# Editing a minibinder against alkylmercury lyase

A phenylalanine in a loop of alkylmercury lyase from Actinomycetes was the most distinctive residue of the site studied here, an aromatic ring in a surface made almost entirely of loops. The binder was an 88-residue minibinder. All structures and binding changes described here were computed, and none was observed experimentally.

Target sequence, possibly a single domain of the enzyme: MKVELLHIVGCPNTDVAEANARAALDALGFRAVPVELVTIRTEAEAVSTRFGGSPTILVDGVDLFPTAPVRSLACRVYATRNGFAGAPTQEQIEAALRGASR

Starting binder sequence: GNRELRYLEMAYASVSNYSDSQGGEIPDEDMEEIHKVVLNEQGMYLDEDDLEDLYSTSRKVLDGEITDDDEFREKLEKIRDSYLEKNN

A model of the two together, with the target as the first chain:
Amino acid sequence: MKVELLHIVGCPNTDVAEANARAALDALGFRAVPVELVTIRTEAEAVSTRFGGSPTILVDGVDLFPTAPVRSLACRVYATRNGFAGAPTQEQIEAALRGASR
Amino acid sequence: GNRELRYLEMAYASVSNYSDSQGGEIPDEDMEEIHKVVLNEQGMYLDEDDLEDLYSTSRKVLDGEITDDDEFREKLEKIRDSYLEKNN
């Protein structure tokens, strides 16, 4: 299992997204799986990586929260039970990881 | 300047991307919340009048009333100028 965190330079949500992903992986017993940061700098990179806005979490190259493809270097919003946020919660990542791993 | 304009463009792009993820429909209240989330994360806090101008602009672009990139940019520049005047 390979976990990648795609982000743009200066994204204020990169650190919290990384922390939430790390916590979710640890809670599910994936302590040896790193969260690999991948910086998206151009629109061509966004298209080629299936970037969904910053931050995007890929598991084995697939967006953990499937969304329409984007062509721009934009922020991503996640609908949480507490409103819109710039990163998914630990609980959302855990639930999505459980759905992806069978 | 250019930084604040970029933040306004990102706020619209975030709304557009979220709308696409929902099948091309977005309630006005969600649009307004997304604008706030994106801008406030960058330290840019619009007052009610500037937020209304941004939401009106974003809605017009999504609905196809504004299709000219120059017109879109001009409206965002006016919002940026209003913000900068209020925060200087």
């Amino acid at each position: 299992m390979k976990v990648e965190l795609l982000h743009i330079v200066g994204c204020p949500n990169t650190d919290v997204a990384e922390a939430n992903a790390r916590a979710a992986l640890d809670a599910l017993g994936f302590r040896a799986v790193p969260v690999e940061l991948v910086t998206i700098r151009t629109e061509a990179e966004a298209v080629s990586t299936r970037f969904g806005g910053s931050p995007t979490i890929l598991v084995d190259g697939v967006d953990l929260f499937p969304t329409a493809p984007v062509r721009s270097l934009a922020c991503r919003v996640y609908a949480t039970r507490n409103g819109f946020a710039g990163a998914p919660t630990q609980e959302q990542i855990e639930a999505a990881l459980r759905g992806a791993s069978r | 300047g250019n930084r604040e304009l970029r933040y306004l463009e990102m706020a619209y792009a975030s709304v557009s991307n979220y709308s696409d993820s929902q099948g091309g429909e977005i309630p006005d209240e969600d649009m307004e919340e997304i604008h706030k989330v994106v801008l406030n994360e960058q330290g840019m806090y619009l007052d009610e009048d500037d937020l209304e101008d941004l939401y009106s602009t974003s809605r017009k672009v999504l609905d196809g009333e504004i299709t000219d990139d120059d017109e879109f940019r001009e409206k965002l520049e006016k919002i940026r100028d209003s913000y900068l005047e209020k925060n200087n």

Two binder helices met the target. On helix 1, Ser14 hydrogen-bonded to the backbone of target Cys75, Asn17 lay against target Val70, and Tyr18 touched target Val77 and Phe84. On helix 2, Asp30, Glu33, Ile34 and Val37 gathered around the same phenylalanine, while Val38, Glu41 and Gln42 reached target Cys75, Asn13 and Pro12, respectively. Each mutant was made from the best design so far, called the incumbent, and compared with it.

## 1. Y18S

In the computation, Y18S was predicted to weaken binding greatly. The tyrosine on binder helix 1 had rested against target Val77 and Phe84, whereas the mutant could not be placed reliably on the target. Serine was probably too small and polar to cover these hydrophobic side chains. The starting design remained the incumbent.

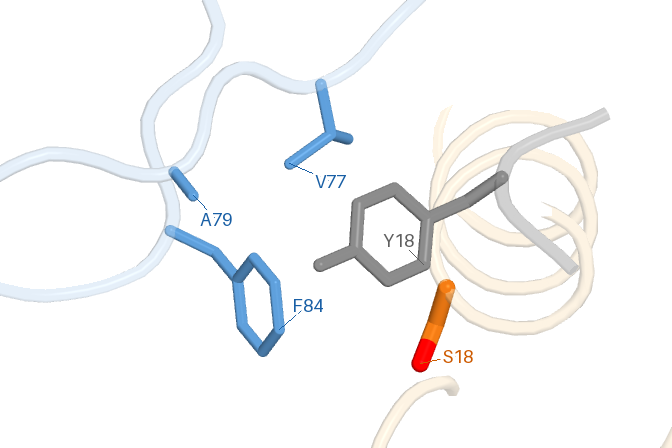
Y18S beside target Val77, Ala79 and Phe84, with the old side chain in gray, the new one in orange and target residues in blue. These views use one predicted model apiece and draw its polar contacts as dashes; the description keeps to bonds found in a majority of the models.

## 2. S21A+Q42N

Carrying S21A+Q42N, the binder was expected to attach about as firmly as before. Binder position 21, on helix 1, only grazed target Thr67 and Ala68 as either serine or alanine. On helix 2, shortening Gln42 to asparagine kept the amide but loosened its contact with target Pro12. The pair was not carried forward.

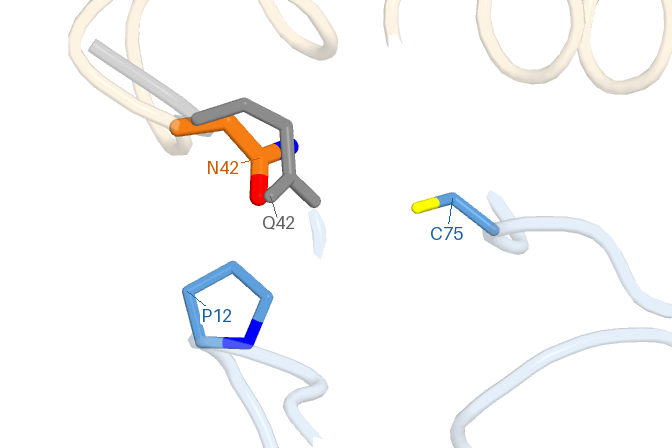
Q42N with target Pro12 and Cys75.

## 3. E41D

The edit E41D was made, and the predicted outcome for binding was an improvement. Glu41, on binder helix 2, had hydrogen-bonded to target Asn13 and to the backbone of target Gly86. Aspartate, shorter by a methylene, kept only the bond to Asn13, while on helix 1 binder Met10 gained contact with target Cys75.

The shorter acid may have let the binder settle more favorably, which would explain a gain despite a lost hydrogen bond. This mutant became the incumbent.

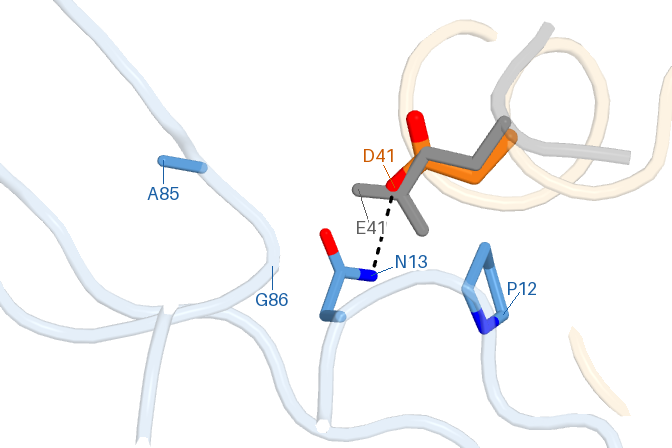
E41D among target Pro12, Asn13, Ala85 and Gly86.

## 4. D30R

With D30R, the modelled binder fell far short of the incumbent. Asp30, on binder helix 2, had lain against target Phe84, and no trustworthy complex emerged with arginine in its place. The edit both lengthened the side chain and reversed its charge, so either change could have been responsible. It was discarded.

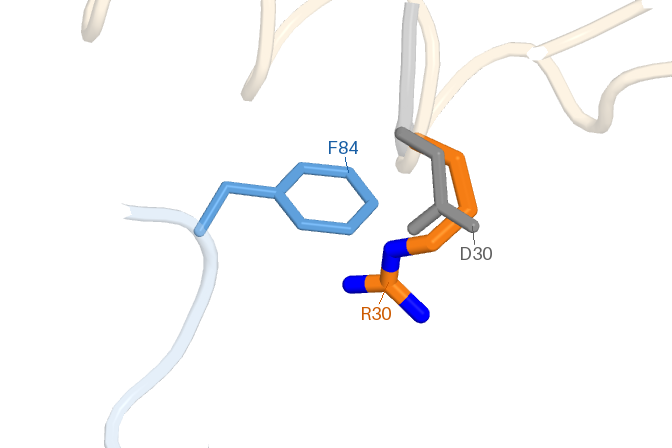
D30R next to target Phe84.

## 5. S14Y+I34V

Predicted affinity after S14Y+I34V stood far below that of the incumbent. Binder Ser14 had hydrogen-bonded to the backbone of target Cys75, and binder Ile34 had fitted against target Val77 and Phe84. The mutant's binding position was uncertain. A tyrosine ring may not have fitted where serine approached the target backbone, and valine may have left a hydrophobic gap, but the effects could not be separated. Neither edit was kept.

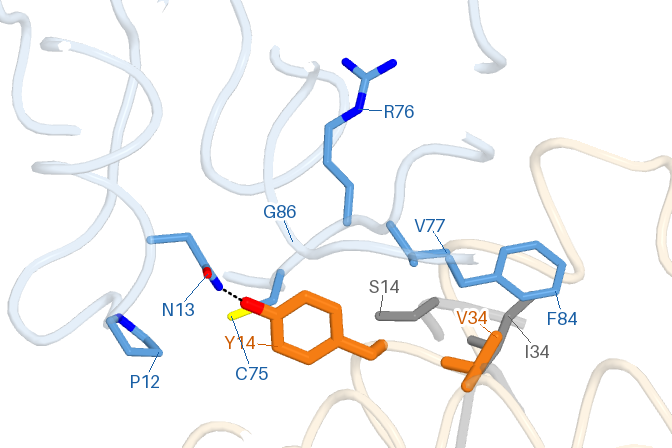
S14Y+I34V with nearby target residues, including Cys75, Arg76, Val77 and Phe84.

## 6. D20V

Under D20V, computed affinity held roughly steady. Asp20, on binder helix 1, had only brushed target Ala68, and valine made fuller contact with it. Covering an alanine buries little surface, which may be why the added contact brought no clear benefit. The incumbent kept its aspartate.

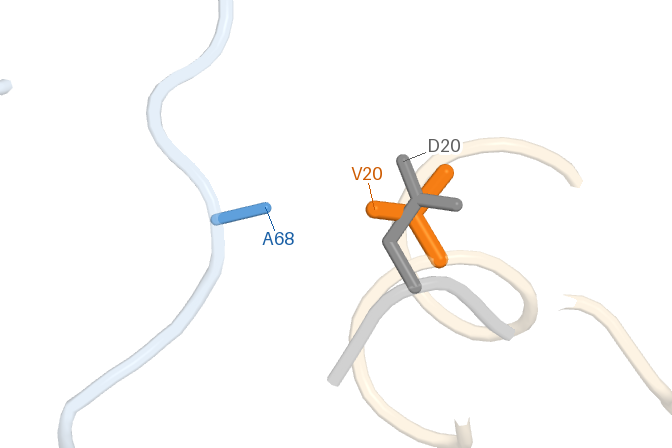
D20V beside target Ala68.

## 7. I34Y

I34Y was predicted to weaken binding severely. The isoleucine on binder helix 2 had nestled against target Val77 and Phe84, but the tyrosine mutant had no well-defined place on the target. A space that suited a branched aliphatic side chain probably could not take a longer, rigid ring with a polar tip. The edit was dropped.

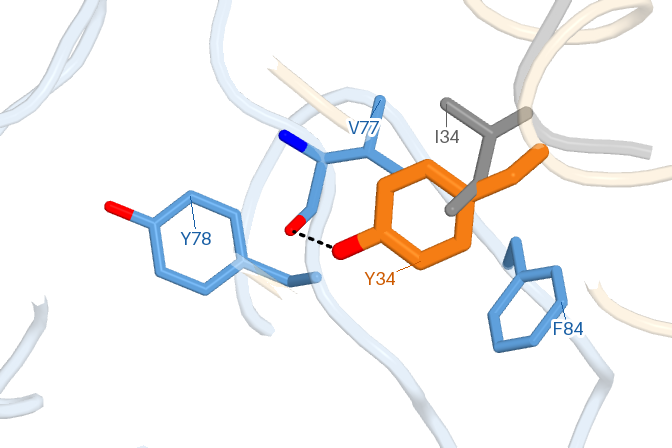
I34Y with target Val77, Tyr78 and Phe84.

## 8. D30W

Bearing D30W, the binder was expected to hold the target far less firmly. Tryptophan might in principle have stacked on target Phe84, which binder Asp30 had touched, yet no dependable bound arrangement was found. Because tryptophan is neutral, arginine's positive charge could not be the whole explanation at this position. Added bulk or loss of the acid fitted both results, and Asp30 stayed.

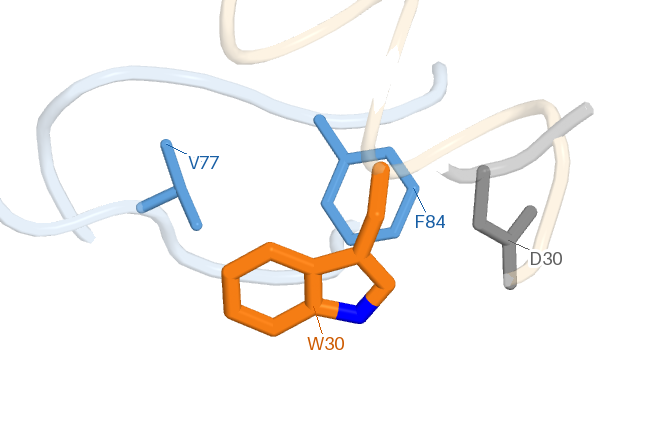
D30W laid onto the earlier design's pose, near target Val77 and Phe84.

## 9. V37W

V37W was introduced, and the computed result was a steep decline in binding. Val37, on binder helix 2, had sat against target Phe84 and Ala85, and the mutant could not be positioned with any certainty. The helix probably ran too close to this target loop to admit an indole ring. Valine was retained.

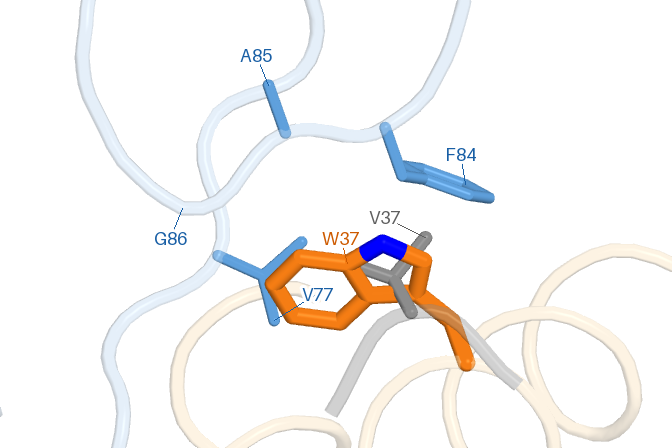
V37W among target Val77, Phe84, Ala85 and Gly86.

## 10. Y18K

The Y18K mutant underperformed the incumbent by a wide margin in the prediction. No credible complex remained to show what became of binder Tyr18's contacts with target Val77 and Phe84. Lysine had the reach that serine lacked, so length alone seemed insufficient, and its charged tip was probably a poor partner for this nonpolar patch. The edit was set aside.

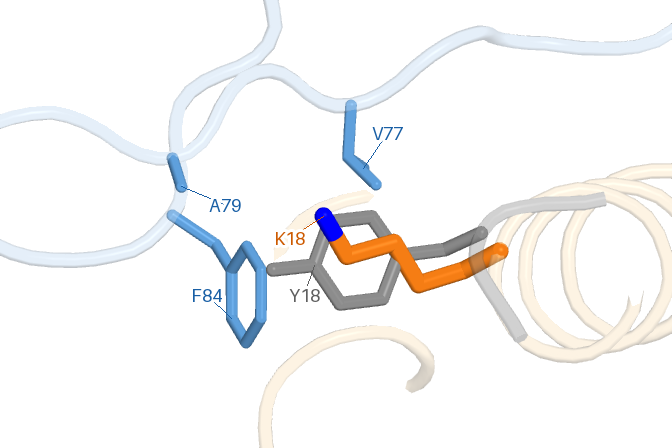
Y18K facing target Val77, Ala79 and Phe84.

## 11. D30M

Modelled affinity after D30M lay far beneath the incumbent's. Methionine is flexible and often sits well against aromatic rings, but substituting it for binder Asp30 beside target Phe84 left the binding geometry unresolved. Cationic, aromatic and flexible nonpolar replacements had now all fared badly, suggesting a need for small size, negative charge or both. The incumbent was unchanged.

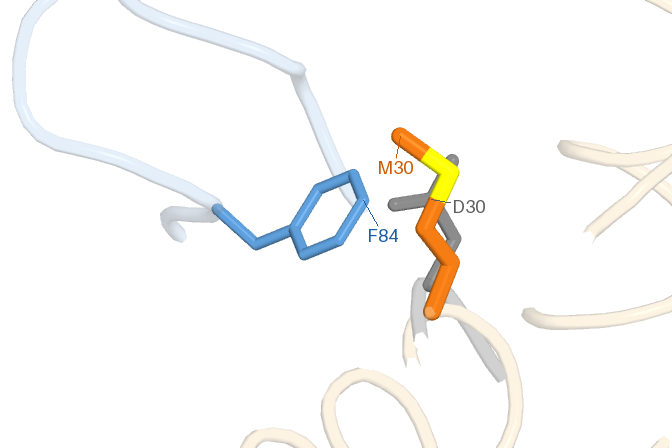
D30M alongside target Phe84.

## 12. M10I+D30M

Under M10I+D30M, predicted affinity dropped sharply. In the incumbent, Met10 on binder helix 1 lay across target Ala74 and Cys75, and binder Asp30 met target Phe84. The mutant gave no reliable structure for comparison. Since D30M alone had caused a large loss, the result said little about isoleucine at position 10. Both edits were discarded.

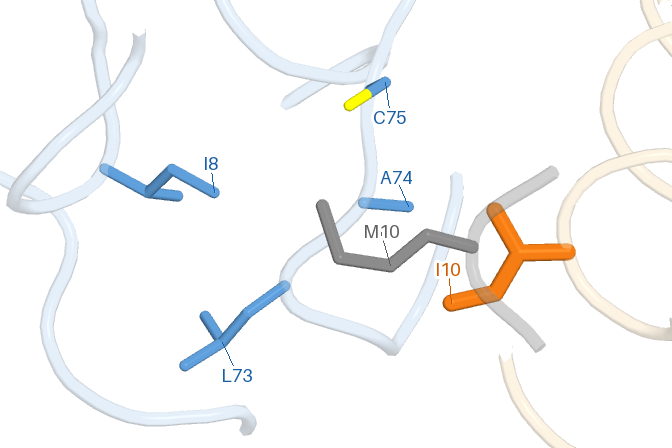
M10I with target Ile8, Leu73, Ala74 and Cys75.

## 13. A13E

The calculation predicted that A13E would strengthen binding. Ala13, on binder helix 1, had made only glancing contact with target Ser72 and Ala74, and glutamate did the same, so the contacts did not explain the gain. A carboxylate near a serine hydroxyl was at least chemically compatible. A13E joined E41D in the incumbent.

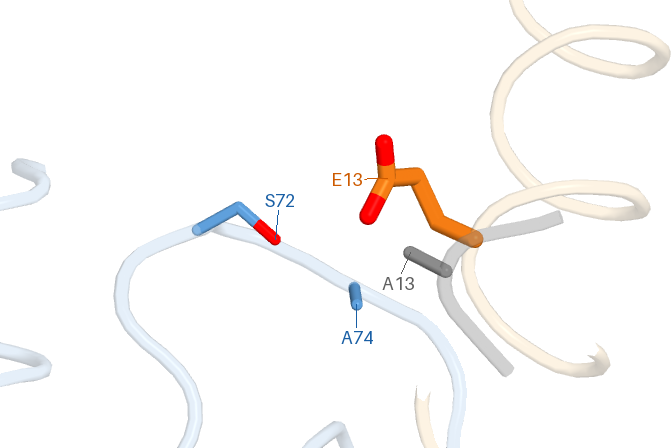
A13E near target Ser72 and Ala74.

## 14. D30W+D41V

Carrying D30W+D41V, the binder was predicted to attach much more weakly. Both edits removed acids from binder helix 2, where Asp30 had touched target Phe84 and Asp41 had hydrogen-bonded to target Asn13. No convincing complex was obtained. A valine side chain could not make that hydrogen bond, but D30W had been very damaging alone, so the cost of D41V remained unknown. Neither edit was adopted.

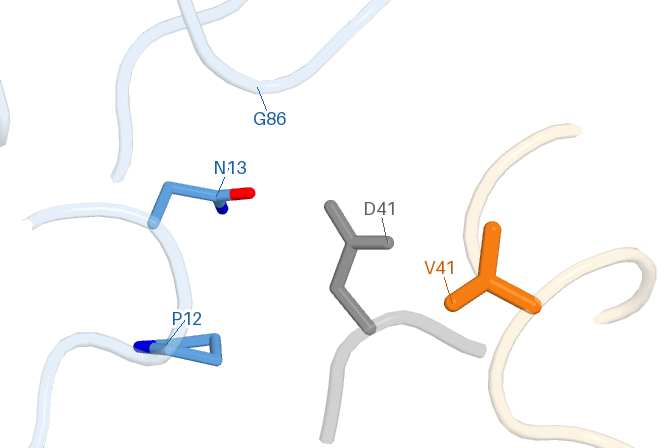
D41V laid onto the earlier design's pose, with target Pro12, Asn13 and Gly86.

## 15. I34M+V37F

The edits I34M+V37F were made together, and modelled binding declined greatly. Binder Ile34 and Val37, about a helical turn apart, had between them covered target Val77, Phe84 and Ala85. Although both replacements were hydrophobic, the mutant's placement was unreliable. As with I34Y and V37W, a mismatch of shape seemed likely, though neither edit could be blamed individually. The incumbent stood.

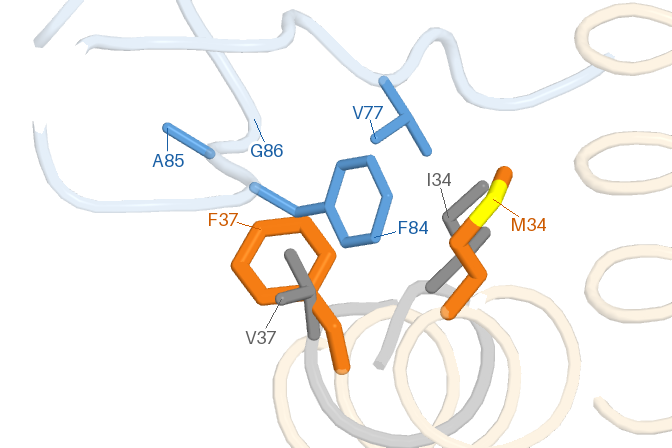
I34M+V37F against target Val77, Phe84, Ala85 and Gly86.

## 16. N17Q+Q42N

With N17Q+Q42N, the binder outperformed the incumbent in predicted binding. Asn17, on binder helix 1, had simply leaned on target Val70. The longer glutamine kept that contact, added one with target Ala68, and hydrogen-bonded to the backbones of target Gly52 and Ala68. Binder Asn42 lay against target Pro12 as glutamine had, while binder Tyr18 lost contact with target Val77.

The extra reach of the Gln17 amide was a plausible source of the gain, but N17Q was never tested alone, so the credit belonged to the pair. Both edits entered the incumbent.

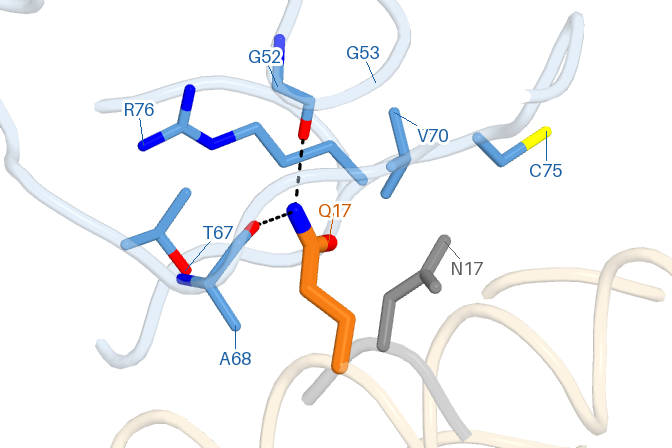
N17Q with surrounding target residues, including Gly52, Gly53, Ala68 and Val70.

## 17. Y18M

Computed affinity after Y18M stood below that of the incumbent. Binder Tyr18 had rested on target Phe84, and methionine touched both that ring and target Val77. Binder Ser21 also gained hydrogen bonds to target Thr67 and the backbone of target Ala68, so the contacts did not account for the decline.

The loss was milder than serine or lysine had caused in earlier incumbents, suggesting that a nonpolar chain could partly stand in for an aromatic ring. Tyrosine was kept.

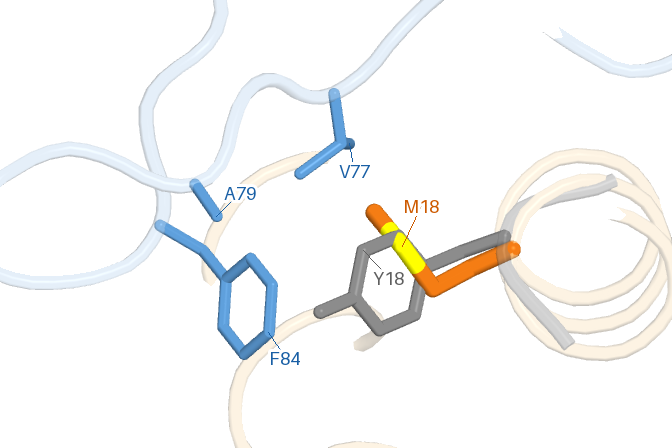
Y18M beside target Val77, Ala79 and Phe84.

## 18. M10V

Under M10V, expected affinity went down. Valine on binder helix 1 touched target Cys75, as methionine had, and binder Tyr18 regained contact with target Val77. However, binder Arg6 lost its hydrogen bond to the backbone of target Leu73. The shorter, beta-branched valine, which favors helices less than methionine does, may have shifted this end of the helix. The edit was not retained.

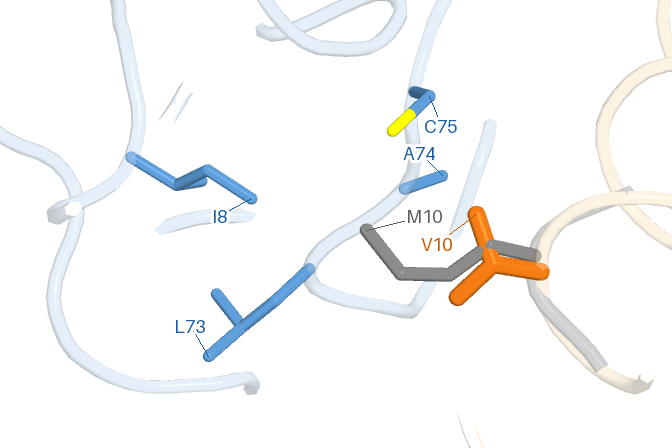
M10V among target Ile8, Leu73, Ala74 and Cys75.

## 19. D20M

D20M was predicted to leave binding essentially unchanged. Methionine settled against target Ala68, which binder Asp20 had scarcely reached. As with valine, closer nonpolar contact made no clear difference, suggesting that this position was peripheral to the interface. The incumbent remained in place.

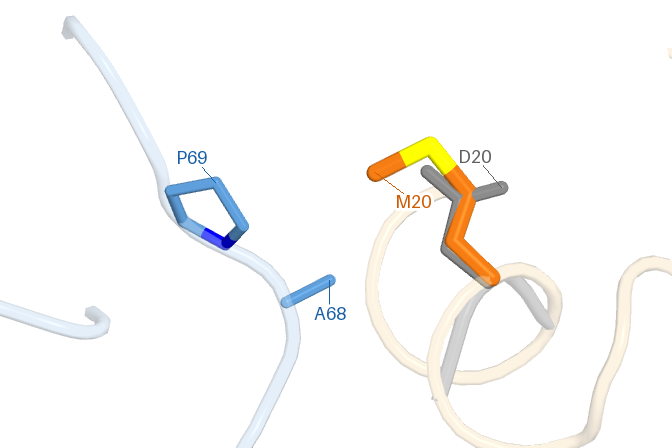
D20M with target Ala68 and Pro69.

## The final design

The best design was mutant 16, which carried A13E+N17Q+E41D+Q42N and was predicted to bind far better than the starting design. Its interface was modelled with confidence, and in it binder Glu13 formed a hydrogen bond to target Ser72 that had been absent when A13E was first made.

Final binder sequence: GNRELRYLEMAYESVSQYSDSQGGEIPDEDMEEIHKVVLNDNGMYLDEDDLEDLYSTSRKVLDGEITDDDEFREKLEKIRDSYLEKNN

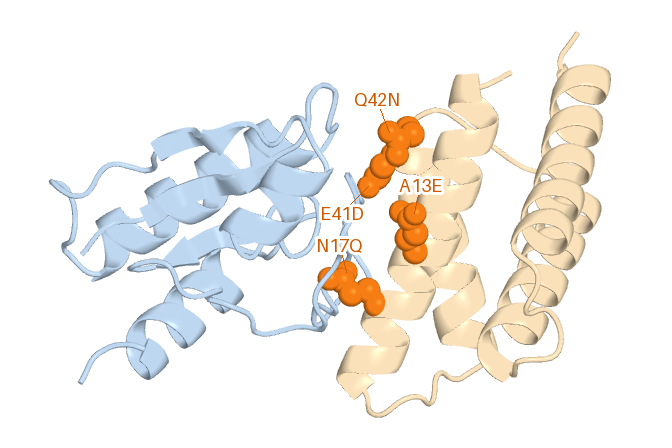
The whole final complex, with the target in pale blue, the binder in pale orange and the side chains that differ from the start as orange spheres.

## What this target wanted from a binder

The predictions favored a close fit around target Phe84 and its neighbors Val77 and Ala85. On the binder, this meant an aromatic tyrosine at 18, a short acid at 30, and compact, branched hydrophobic side chains at 34 and 37. Binder Glu33, bonded to the backbone of target Phe84, and binder Val38, against target Cys75, extended this surface but were never varied.

Around that core, the predictions favored polar side chains of suitable length, several of them directed at the target's loop backbone. Binder Arg6 bonded to target Leu73, binder Ser14 to target Cys75, and binder Gln17 to target Gly52 and Ala68. Glutamate suited binder position 13 near target Ser72, aspartate suited position 41 near target Asn13, and methionine was preferred to valine at position 10. Binder position 20 tolerated nonpolar replacements without benefit, and either amide at 42 could meet target Pro12.

The edits to avoid, by these predictions, were removing the ring at binder position 18, replacing binder Asp30 with a larger, nonacidic residue, and putting bulky aromatics at 34 or 37.